Substitutions in a minibinder against a bacterial translation initiation factor

The starting design is a 92-residue minibinder that sets its second and third helices and nearby loops against a translation initiation factor from unclassified bacteria, possibly just one domain of it. All structures and binding outcomes here are computed, not measured.

Target: MTANNSVTVYSTLKKAPVCRRCGETPCTCPPNHSETMPSQPLRIRLDRKGRKGKSVTLIEGLPANAQQAEALCRTLKNRLGAGGTVREGCIEIQGDHRNKIAQTLAEMNYKTKLISG

Starting design: MKFKSKAEVKAKLRERADEVAEYLKTADDFEDNIDLAYGIMEKVFGMDEDDEDTNQASGMLNYIVEEEMGVNIWPLSIDEAKAEIIKFIAER

Predicted complex (target, then binder):
């Protein structure tokens, strides 16, 4: 009794899954011209900033589309409830979230590679 | 202490707004905005710096301030980030 049709009948609001490319619901991506998927895995690594094990998770290897990078960063921040920003084509997320980020990116069909520290 | 949600973090920060503001005004060992969030959770709320919950709560703080104030404080100067946090917690 879990057919997709019954979900559609009961809701006209945009409760669709988060868009894999723009991170929005509903998706507002332009046609495929602005959409890119990297051929190489995104690199996920930990950067220790300062003392006491404080850390930032970095995601490198993003496609050149700044709009896509910002949307991905927003999706990651929302999923993790953590601060972060896009800087020079890399996403920075506060804390050590390597495993959860890898999982979230995999759900969005990105290939990832965890860089050991 | 544990925070289970963003709403709980927000409520607790505003509940102790004066203590947070005083901490930010008197502490002077901040390296970056990660230190701001971590210091609040550690020094005002007494959270253990090695606890995963502390890391999570500090990250939630930065996220909530951006969500509510419309400004990502991560790339700001320390003084600018302090000002935004103080404005956020002063709203009731």
């Amino acid at each position: 009794m879990t057919a997709n049709n019954s979900v559609t009948v009961y809701s006209t609001l945009k409760k669709a899954p988060v868009c894999r490319r723009c991170g929005e619901t509903p998706c507002t991506c332009p046609p495929n011209h602005s959409e890119t998927m990297p051929s190489q895995p995104l690199r996920i690594r930990l950067d220790r900033k300062g003392r006491k094990g404080k850390s930032v998770t970095l995601i490198e290897g993003l496609p050149a589309n700044a709009q896509q990078a910002e949307a991905l960063c927003r999706t990651l921040k929302n999923r993790l409830g953590a601060g972060g920003t896009v800087r020079e084509g890399c996403i920075e997320i506060q804390g050590d979230h390597r495993n959860k980020i890898a999982q979230t990116l995999a759900e969005m069909n990105y290939k990832t590679k965890l860089i050991s520290g | 202490m544990k925070f289970k949600s963003k709403a709980e973090v927000k409520a607790k920060l505003r509940e102790r707004a004066d203590e947070v503001a005083e901490y930010l005004k008197t502490a002077d060992d901040f390296e970056d905005n990660i230190d701001l969030a971590y210091g609040i959770m550690e020094k005002v709320f007494g959270m253990d710096e090695d606890d995963e919950d502390t890391n999570q709560a500090s990250g939630m703080l930065n996220y909530i301030v951006e969500e509510e104030m419309g400004v990502n404080i991560w790339p700001l100067s320390i003084d600018e980030a302090k000002a935004e946090i103080i404005k956020f917690i002063a709203e009731r």

Binder E31, D35 and E49 form salt bridges with a basic target loop carrying R51, K52 and K54. Binder Y63 and E66 meet the target helix at K77, the backbone of binder G59 pairs with target G83, and binder N62 and W74 touch target strand residue Q94. Each mutant is compared with the parent sequence, the best design so far. Substituted residues are always the binder's.

Problem: R14Y/W74M alters R14 in helix 1, which has no lasting target contact, and loop residue W74, which covers target V56, G83, G84, T85 and Q94 and hydrogen-bonds to E92. What is the expected outcome?

Solution: Binding is likely much improved, and this becomes the parent sequence. M74 gives up target V56 and E92 but keeps the rest. Binder N62 settles against target Q94, while binder S58 loses its bond there. Flexible methionine may fit the strands better, though R14Y could also contribute.

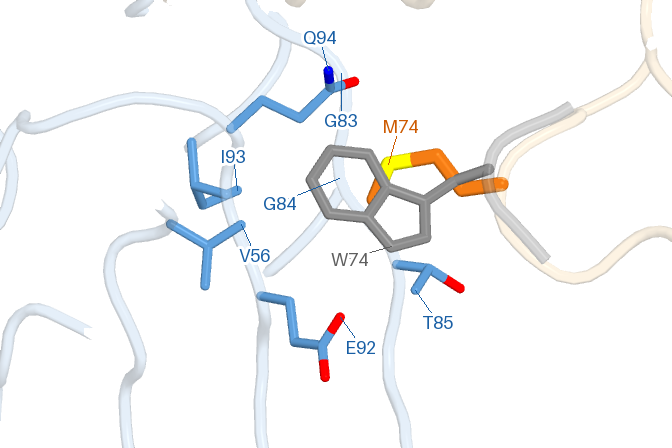
W74M is shown near target G83, G84, T85 and Q94, with the old side chain gray, the new one orange and target residues blue. Dashes in these pictures mark polar contacts in a single prediction; some don't hold up in repeat predictions, and the text doesn't count them.

Problem: Loop residue E49 grazes target G53, while Y63 in helix 3 rests on target K77, N78, G81 and A82 and hydrogen-bonds to N78. Does E49L/Y63F raise, lower or preserve binding?

Solution: It lowers predicted binding. L49 meets target R51 and binder D32 pairs with target K54. F63 keeps the ring contacts but lacks the hydroxyl for bonding to N78, a loss that may outweigh those gains.

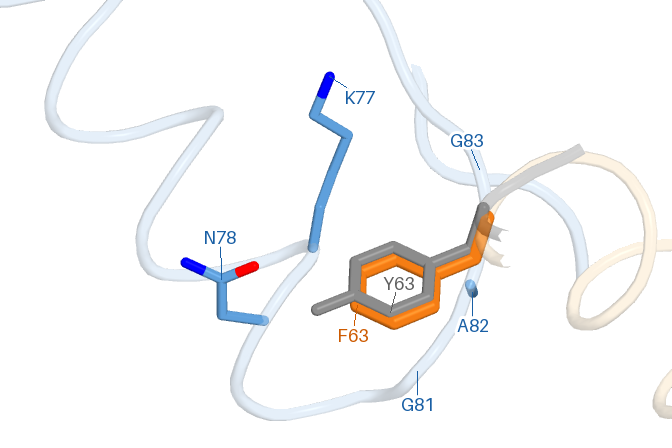
Y63F is shown with target K77, N78, G81 and A82.

Problem: E52 in helix 3 and loop residue N72 hydrogen-bond to the target backbone at D96 and G84, respectively. How does E52H/N72D change predicted affinity?

Solution: Predicted affinity falls. H52 loses contact, and D72 trades target G84 for K77 and T85 but lies near binder E70. Like-charge repulsion and the lost backbone bonds may outweigh the new interactions.

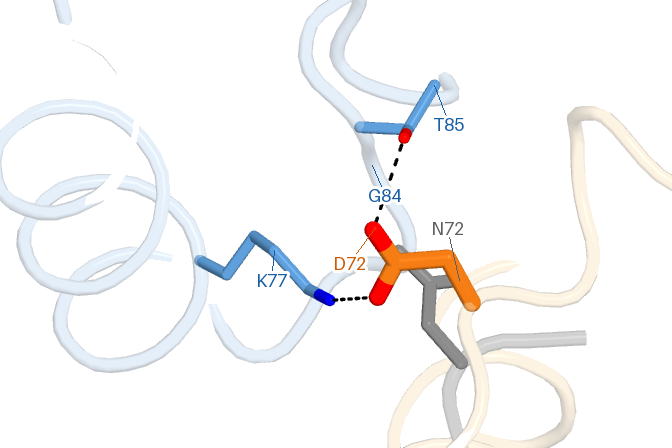
N72D is shown with target K77, G84 and T85.

Problem: N62 in helix 3 hydrogen-bonds to target Q94, and loop residue P75 brushes target T85. Would N62V/P75F bind weaker or stronger?

Solution: Much weaker, by prediction, with no reliable binding arrangement to inspect. Valine cannot supply the side-chain hydrogen bond, and removing proline may loosen the loop.

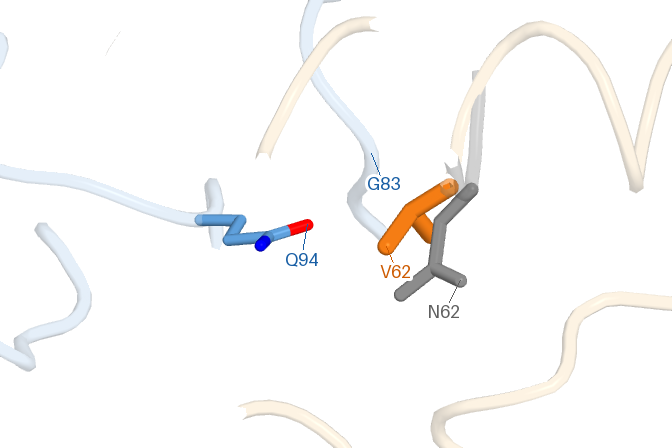
N62V is shown with target G83 and Q94.

Problem: D35 in helix 2 forms a salt bridge with target K54, and E66 in helix 3 forms one with target K77. What is expected of D35H/E66P?

Solution: Modelled binding is greatly impaired. H35 merely leans on K54 and P66 loses contact, although binder E42 picks up K54. Both lost charges probably matter, and proline may distort the helix.

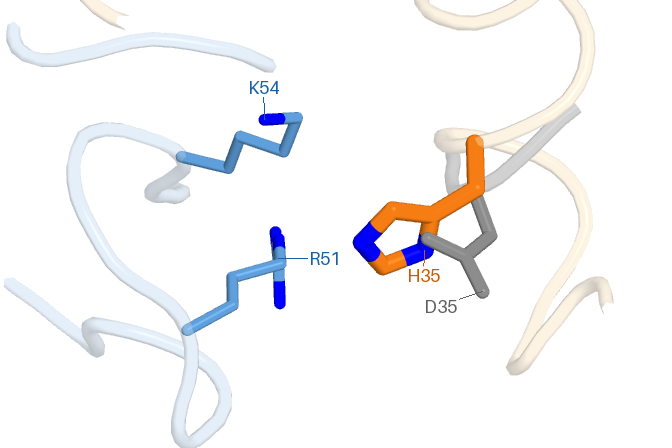
D35H is shown with target R51 and K54.

Problem: Y38 in helix 2 lies against target K54, and E49 skims target G53. Does Y38F/E49Y raise, lower or preserve binding?

Solution: It raises predicted binding, and both substitutions are kept. F38 covers target G53 and K54, Y49 rests on target R51, and binder D32 pairs with K54. Aromatic rings plausibly suit the exposed glycine backbone and the long lysine and arginine side chains.

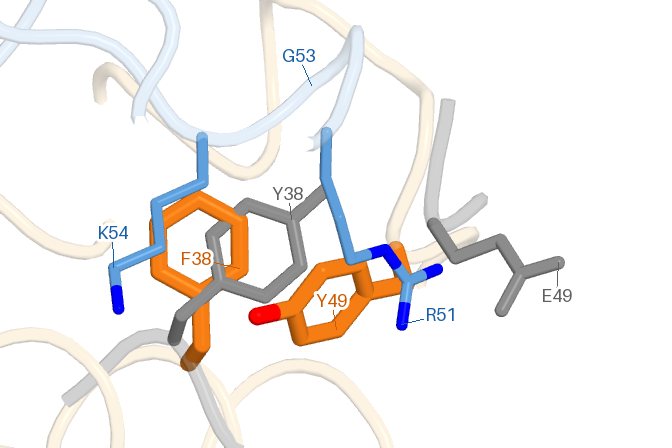
Y38F/E49Y is shown with target R51, G53 and K54.

Problem: E52 now lightly touches target G53, S55, G95 and D96. What happens to predicted affinity with E52F?

Solution: Predicted affinity falls. F52 finds no lasting partner, and binder N55 no longer rests on target G53. A bulky hydrophobic ring seems ill suited to this polar edge.

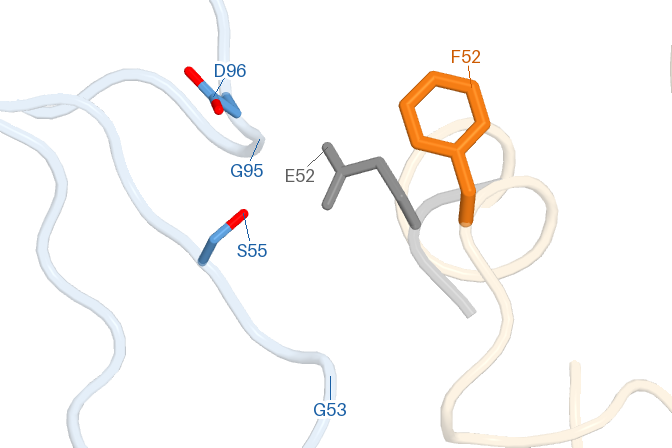
E52F is shown with target G53, S55, G95 and D96.

Problem: Loop residue E31 grazes target K54, and I34 in helix 2 sits against target K54 and Q94. Would E31A/I34L bind weaker or stronger?

Solution: Probably neither; predicted binding is roughly equal, and the parent sequence stays. A31 loses contact, while L34 keeps both partners and adds target K49. The acid appears dispensable and leucine tolerable, unless their effects cancel.

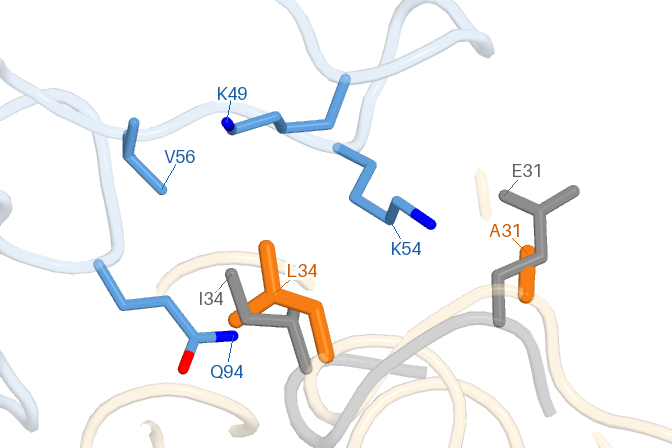
E31A/I34L is shown with target K49, K54 and Q94.

Problem: Y49 leans on target R51, and G59 in helix 3 shares a backbone hydrogen bond with target G83. What is the expected outcome of Y49R/G59Y?

Solution: Predicted binding is severely impaired. Y59 touches target A82, Q94 and G95 but loses the backbone pairing, and R49 leaves R51 for a backbone bond with target K54. Tyrosine probably blocks the close approach glycine allows, while arginine brings positive charge to a basic loop.

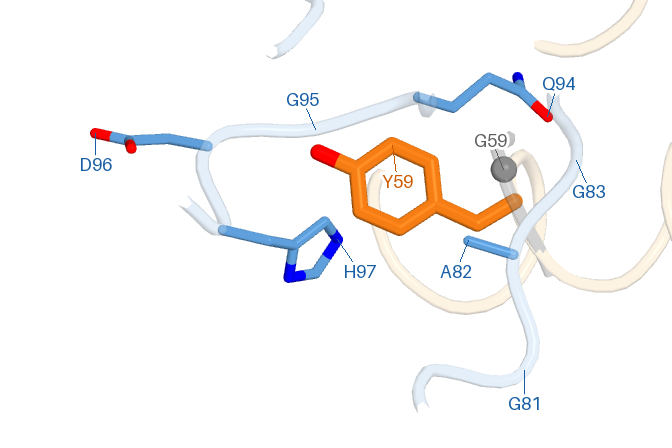
G59Y is shown with target A82, G83, Q94 and G95.

Problem: K6 in helix 1 touches target G81, and Y63 spans target K77, N78, G81 and A82. Does K6E/Y63R raise, lower or preserve binding?

Solution: It sharply lowers predicted binding. E6 loses contact. R63 still bonds to target N78 but leaves K77, whose positive charge may repel it.

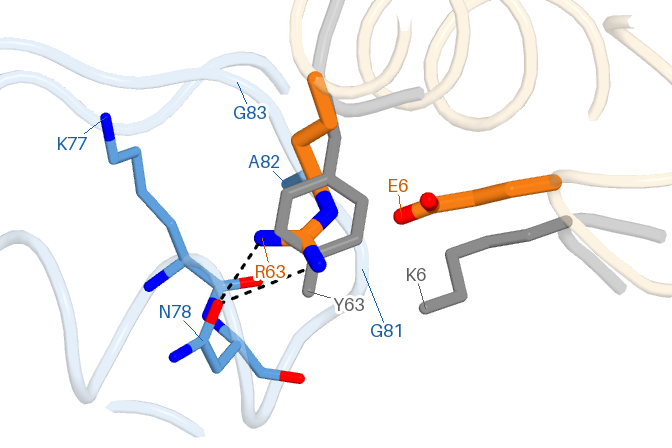
K6E/Y63R is shown with target K77, N78, G81 and A82.

Problem: K6V/Y63L replaces the same two residues, both lying against target G81. How does predicted affinity respond?

Solution: Predicted affinity falls. V6 only brushes G81, and L63 keeps target K77, G81 and A82 but loses N78. Leucine seems to supply some of tyrosine's surface without its polar reach.

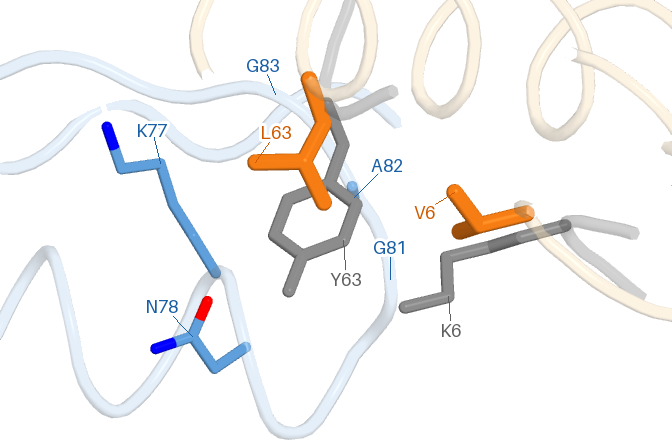
K6V/Y63L is shown with target K77, N78, G81 and A82.

Problem: D35 pairs its charge with target K54. Would D35Y bind weaker or stronger?

Solution: Far weaker, the prediction says. Y35 touches target K49 and K54 and bonds to the K49 backbone, but the salt bridge is gone. Binder D32 and I34 also lose K54, and binder Y49 shifts from target R51 to K52. A small acid here appears to organize the contacts around this loop.

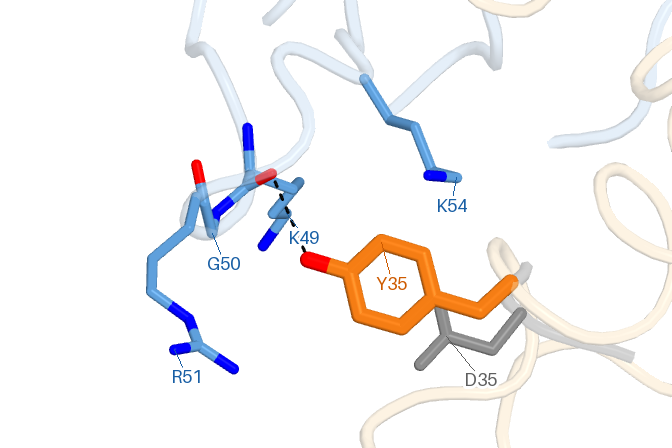
D35Y is shown with target K49, R51 and K54.

Problem: E52 skims target G53, S55, G95 and D96, and Y63 lays its ring on target K77, N78, G81 and A82. What is expected of E52N/Y63Q?

Solution: Computed binding is much impaired. N52 grazes only D96. Q63 hydrogen-bonds to target N78 and the backbone of K77 and A82, but no longer lies against K77 or N78. Extra hydrogen bonds may be a poor exchange for the ring.

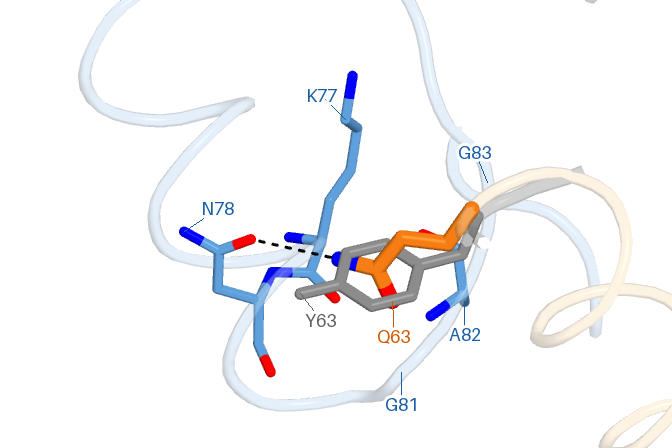
Y63Q is shown with target K77, N78, G81 and A82.

Problem: In helix 3, E52 makes those same light contacts and M60 just reaches target G81. Does E52D/M60F raise, lower or preserve binding?

Solution: It lowers predicted binding. D52 loses touch, and F60 only grazes target L80 and G81. Glutamate's length may matter, but such faint contacts explain little.

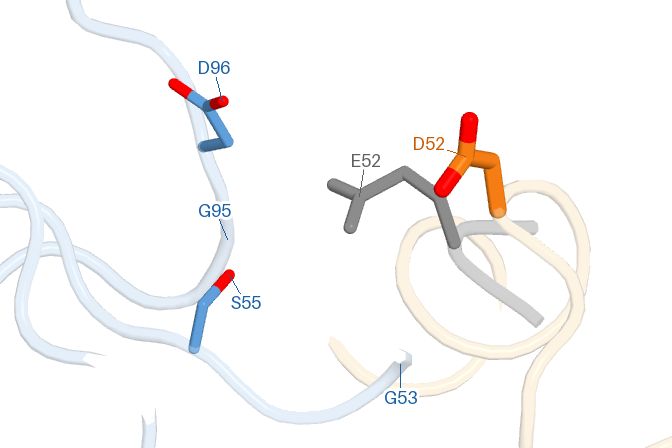
E52D is shown with target G53, S55, G95 and D96.

Problem: I34 rests on target K54 and Q94, and E66 pairs with target K77. How does I34L/E66L change predicted affinity?

Solution: Predicted affinity falls steeply. L34 again adds target K49, while L66 touches K77 without a salt bridge. Since I34L is tolerated alongside E31A, the lost charge is the likelier cause.

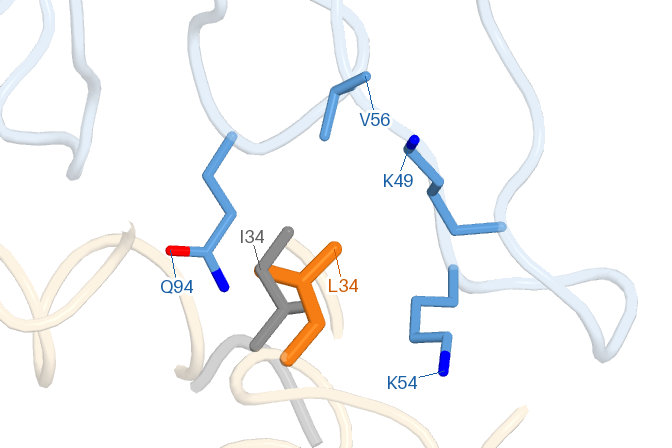
I34L is shown with target K49, K54 and Q94.

Problem: In helix 3, N55 hydrogen-bonds to target S55 and the G53 backbone, and N62 to target Q94. Would N55R/N62E bind weaker or stronger?

Solution: Much weaker binding is expected, and the binder cannot be placed with confidence. Longer, charged side chains may not fit where the compact amides sit.

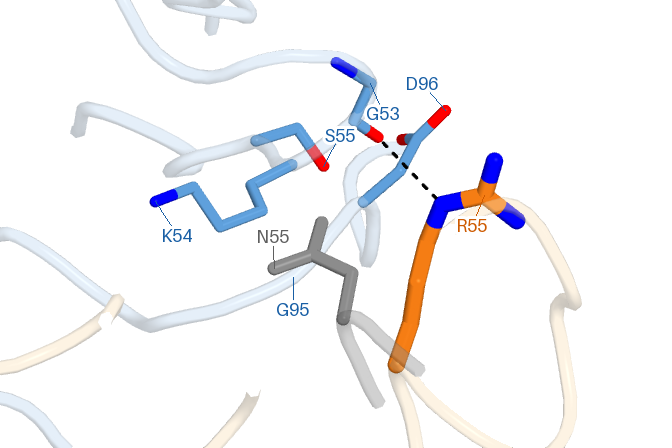
N55R is shown with target G53, K54 and S55.

Problem: I34 contacts target K54 and Q94, and M74 covers target G83, G84, T85 and Q94. What is the expected outcome of I34Q/M74Q?

Solution: Modelled binding is heavily impaired, despite new contacts nearby. Q34 keeps only K54, and Q74 only Q94. Polar amides probably cover these surfaces less well than hydrophobic side chains.

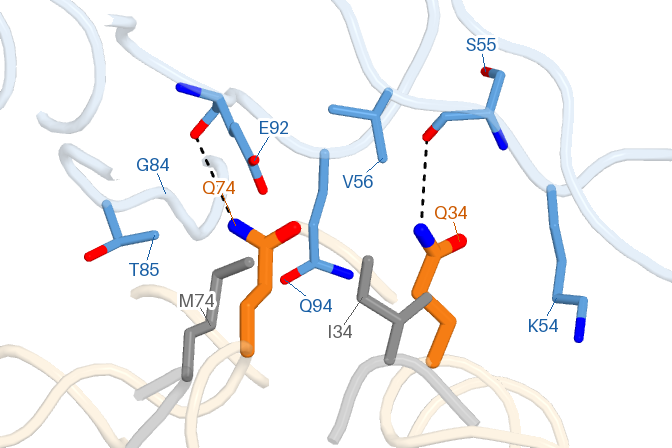
I34Q/M74Q is shown with target K54, G84, T85 and Q94.

Problem: K6 in helix 1 sits against target G81. Does K6P raise, lower or preserve binding?

Solution: It raises predicted binding and joins the parent sequence. P6 touches the same glycine, so contacts do not explain the gain. Proline may steady the start of the helix while retaining a contact that glutamate loses and valine weakens.

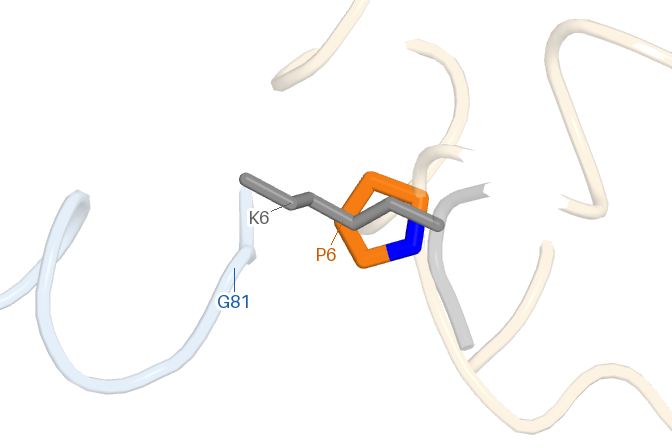
K6P is shown with target G81.

Problem: Loop residue D32 forms a salt bridge with target K54. What does D32E do to predicted affinity?

Solution: Predicted affinity falls. E32 reaches both target K49 and K54, but binder D35 and Y49 lose their bonds to target R51, and binder N62 sits less closely on target Q94. The longer acid may disturb its neighbors' pairings.

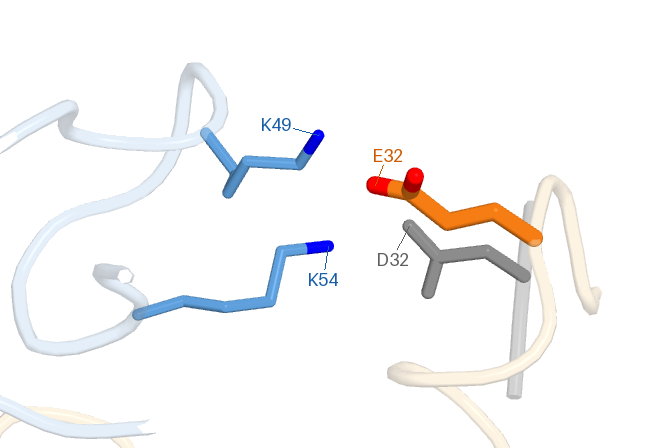
D32E is shown with target K49 and K54.

The best design overall carries K6P/R14Y/Y38F/E49Y/W74M and is predicted to bind far better than the start, through a confidently modelled interface.

Final design: MKFKSPAEVKAKLYERADEVAEYLKTADDFEDNIDLAFGIMEKVFGMDYDDEDTNQASGMLNYIVEEEMGVNIMPLSIDEAKAEIIKFIAER

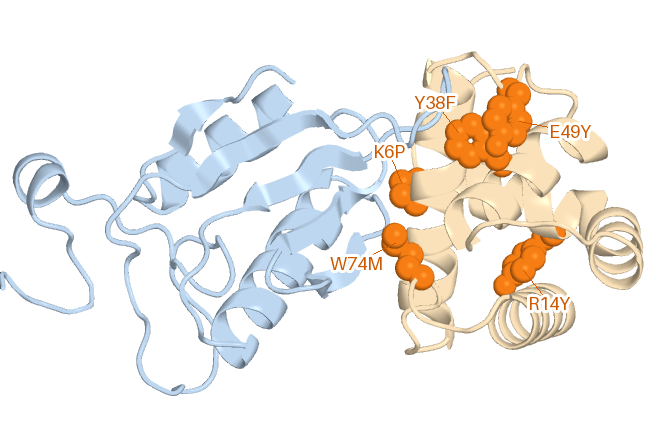
The final complex is shown with the target pale blue, the binder pale orange and side chains that differ from the start as orange spheres.

Around the target's R51 to K54 loop, the predictions favor short acids at binder positions 32 and 35, a hydrophobic side chain at 34, and aromatic rings at 38 and 49. Along binder helix 3, they favor compact amides at 55 and 62, glycine at 59 for backbone pairing with target G83, tyrosine at 63 to both cover target K77 and bond to N78, and glutamate at 52 and at 66, the latter pairing with K77. Proline suits binder position 6, and methionine at 74 appears to suit the target strands. Many of these preferences come from paired substitutions, so their individual weights are uncertain.

The predictions disfavor removing the acids at binder positions 35 and 66, adding bulk at 52 or 59, replacing the tyrosine at 63, and making 34 and 74 polar together. New contacts generally do not appear to repay the loss of established salt bridges and backbone bonds.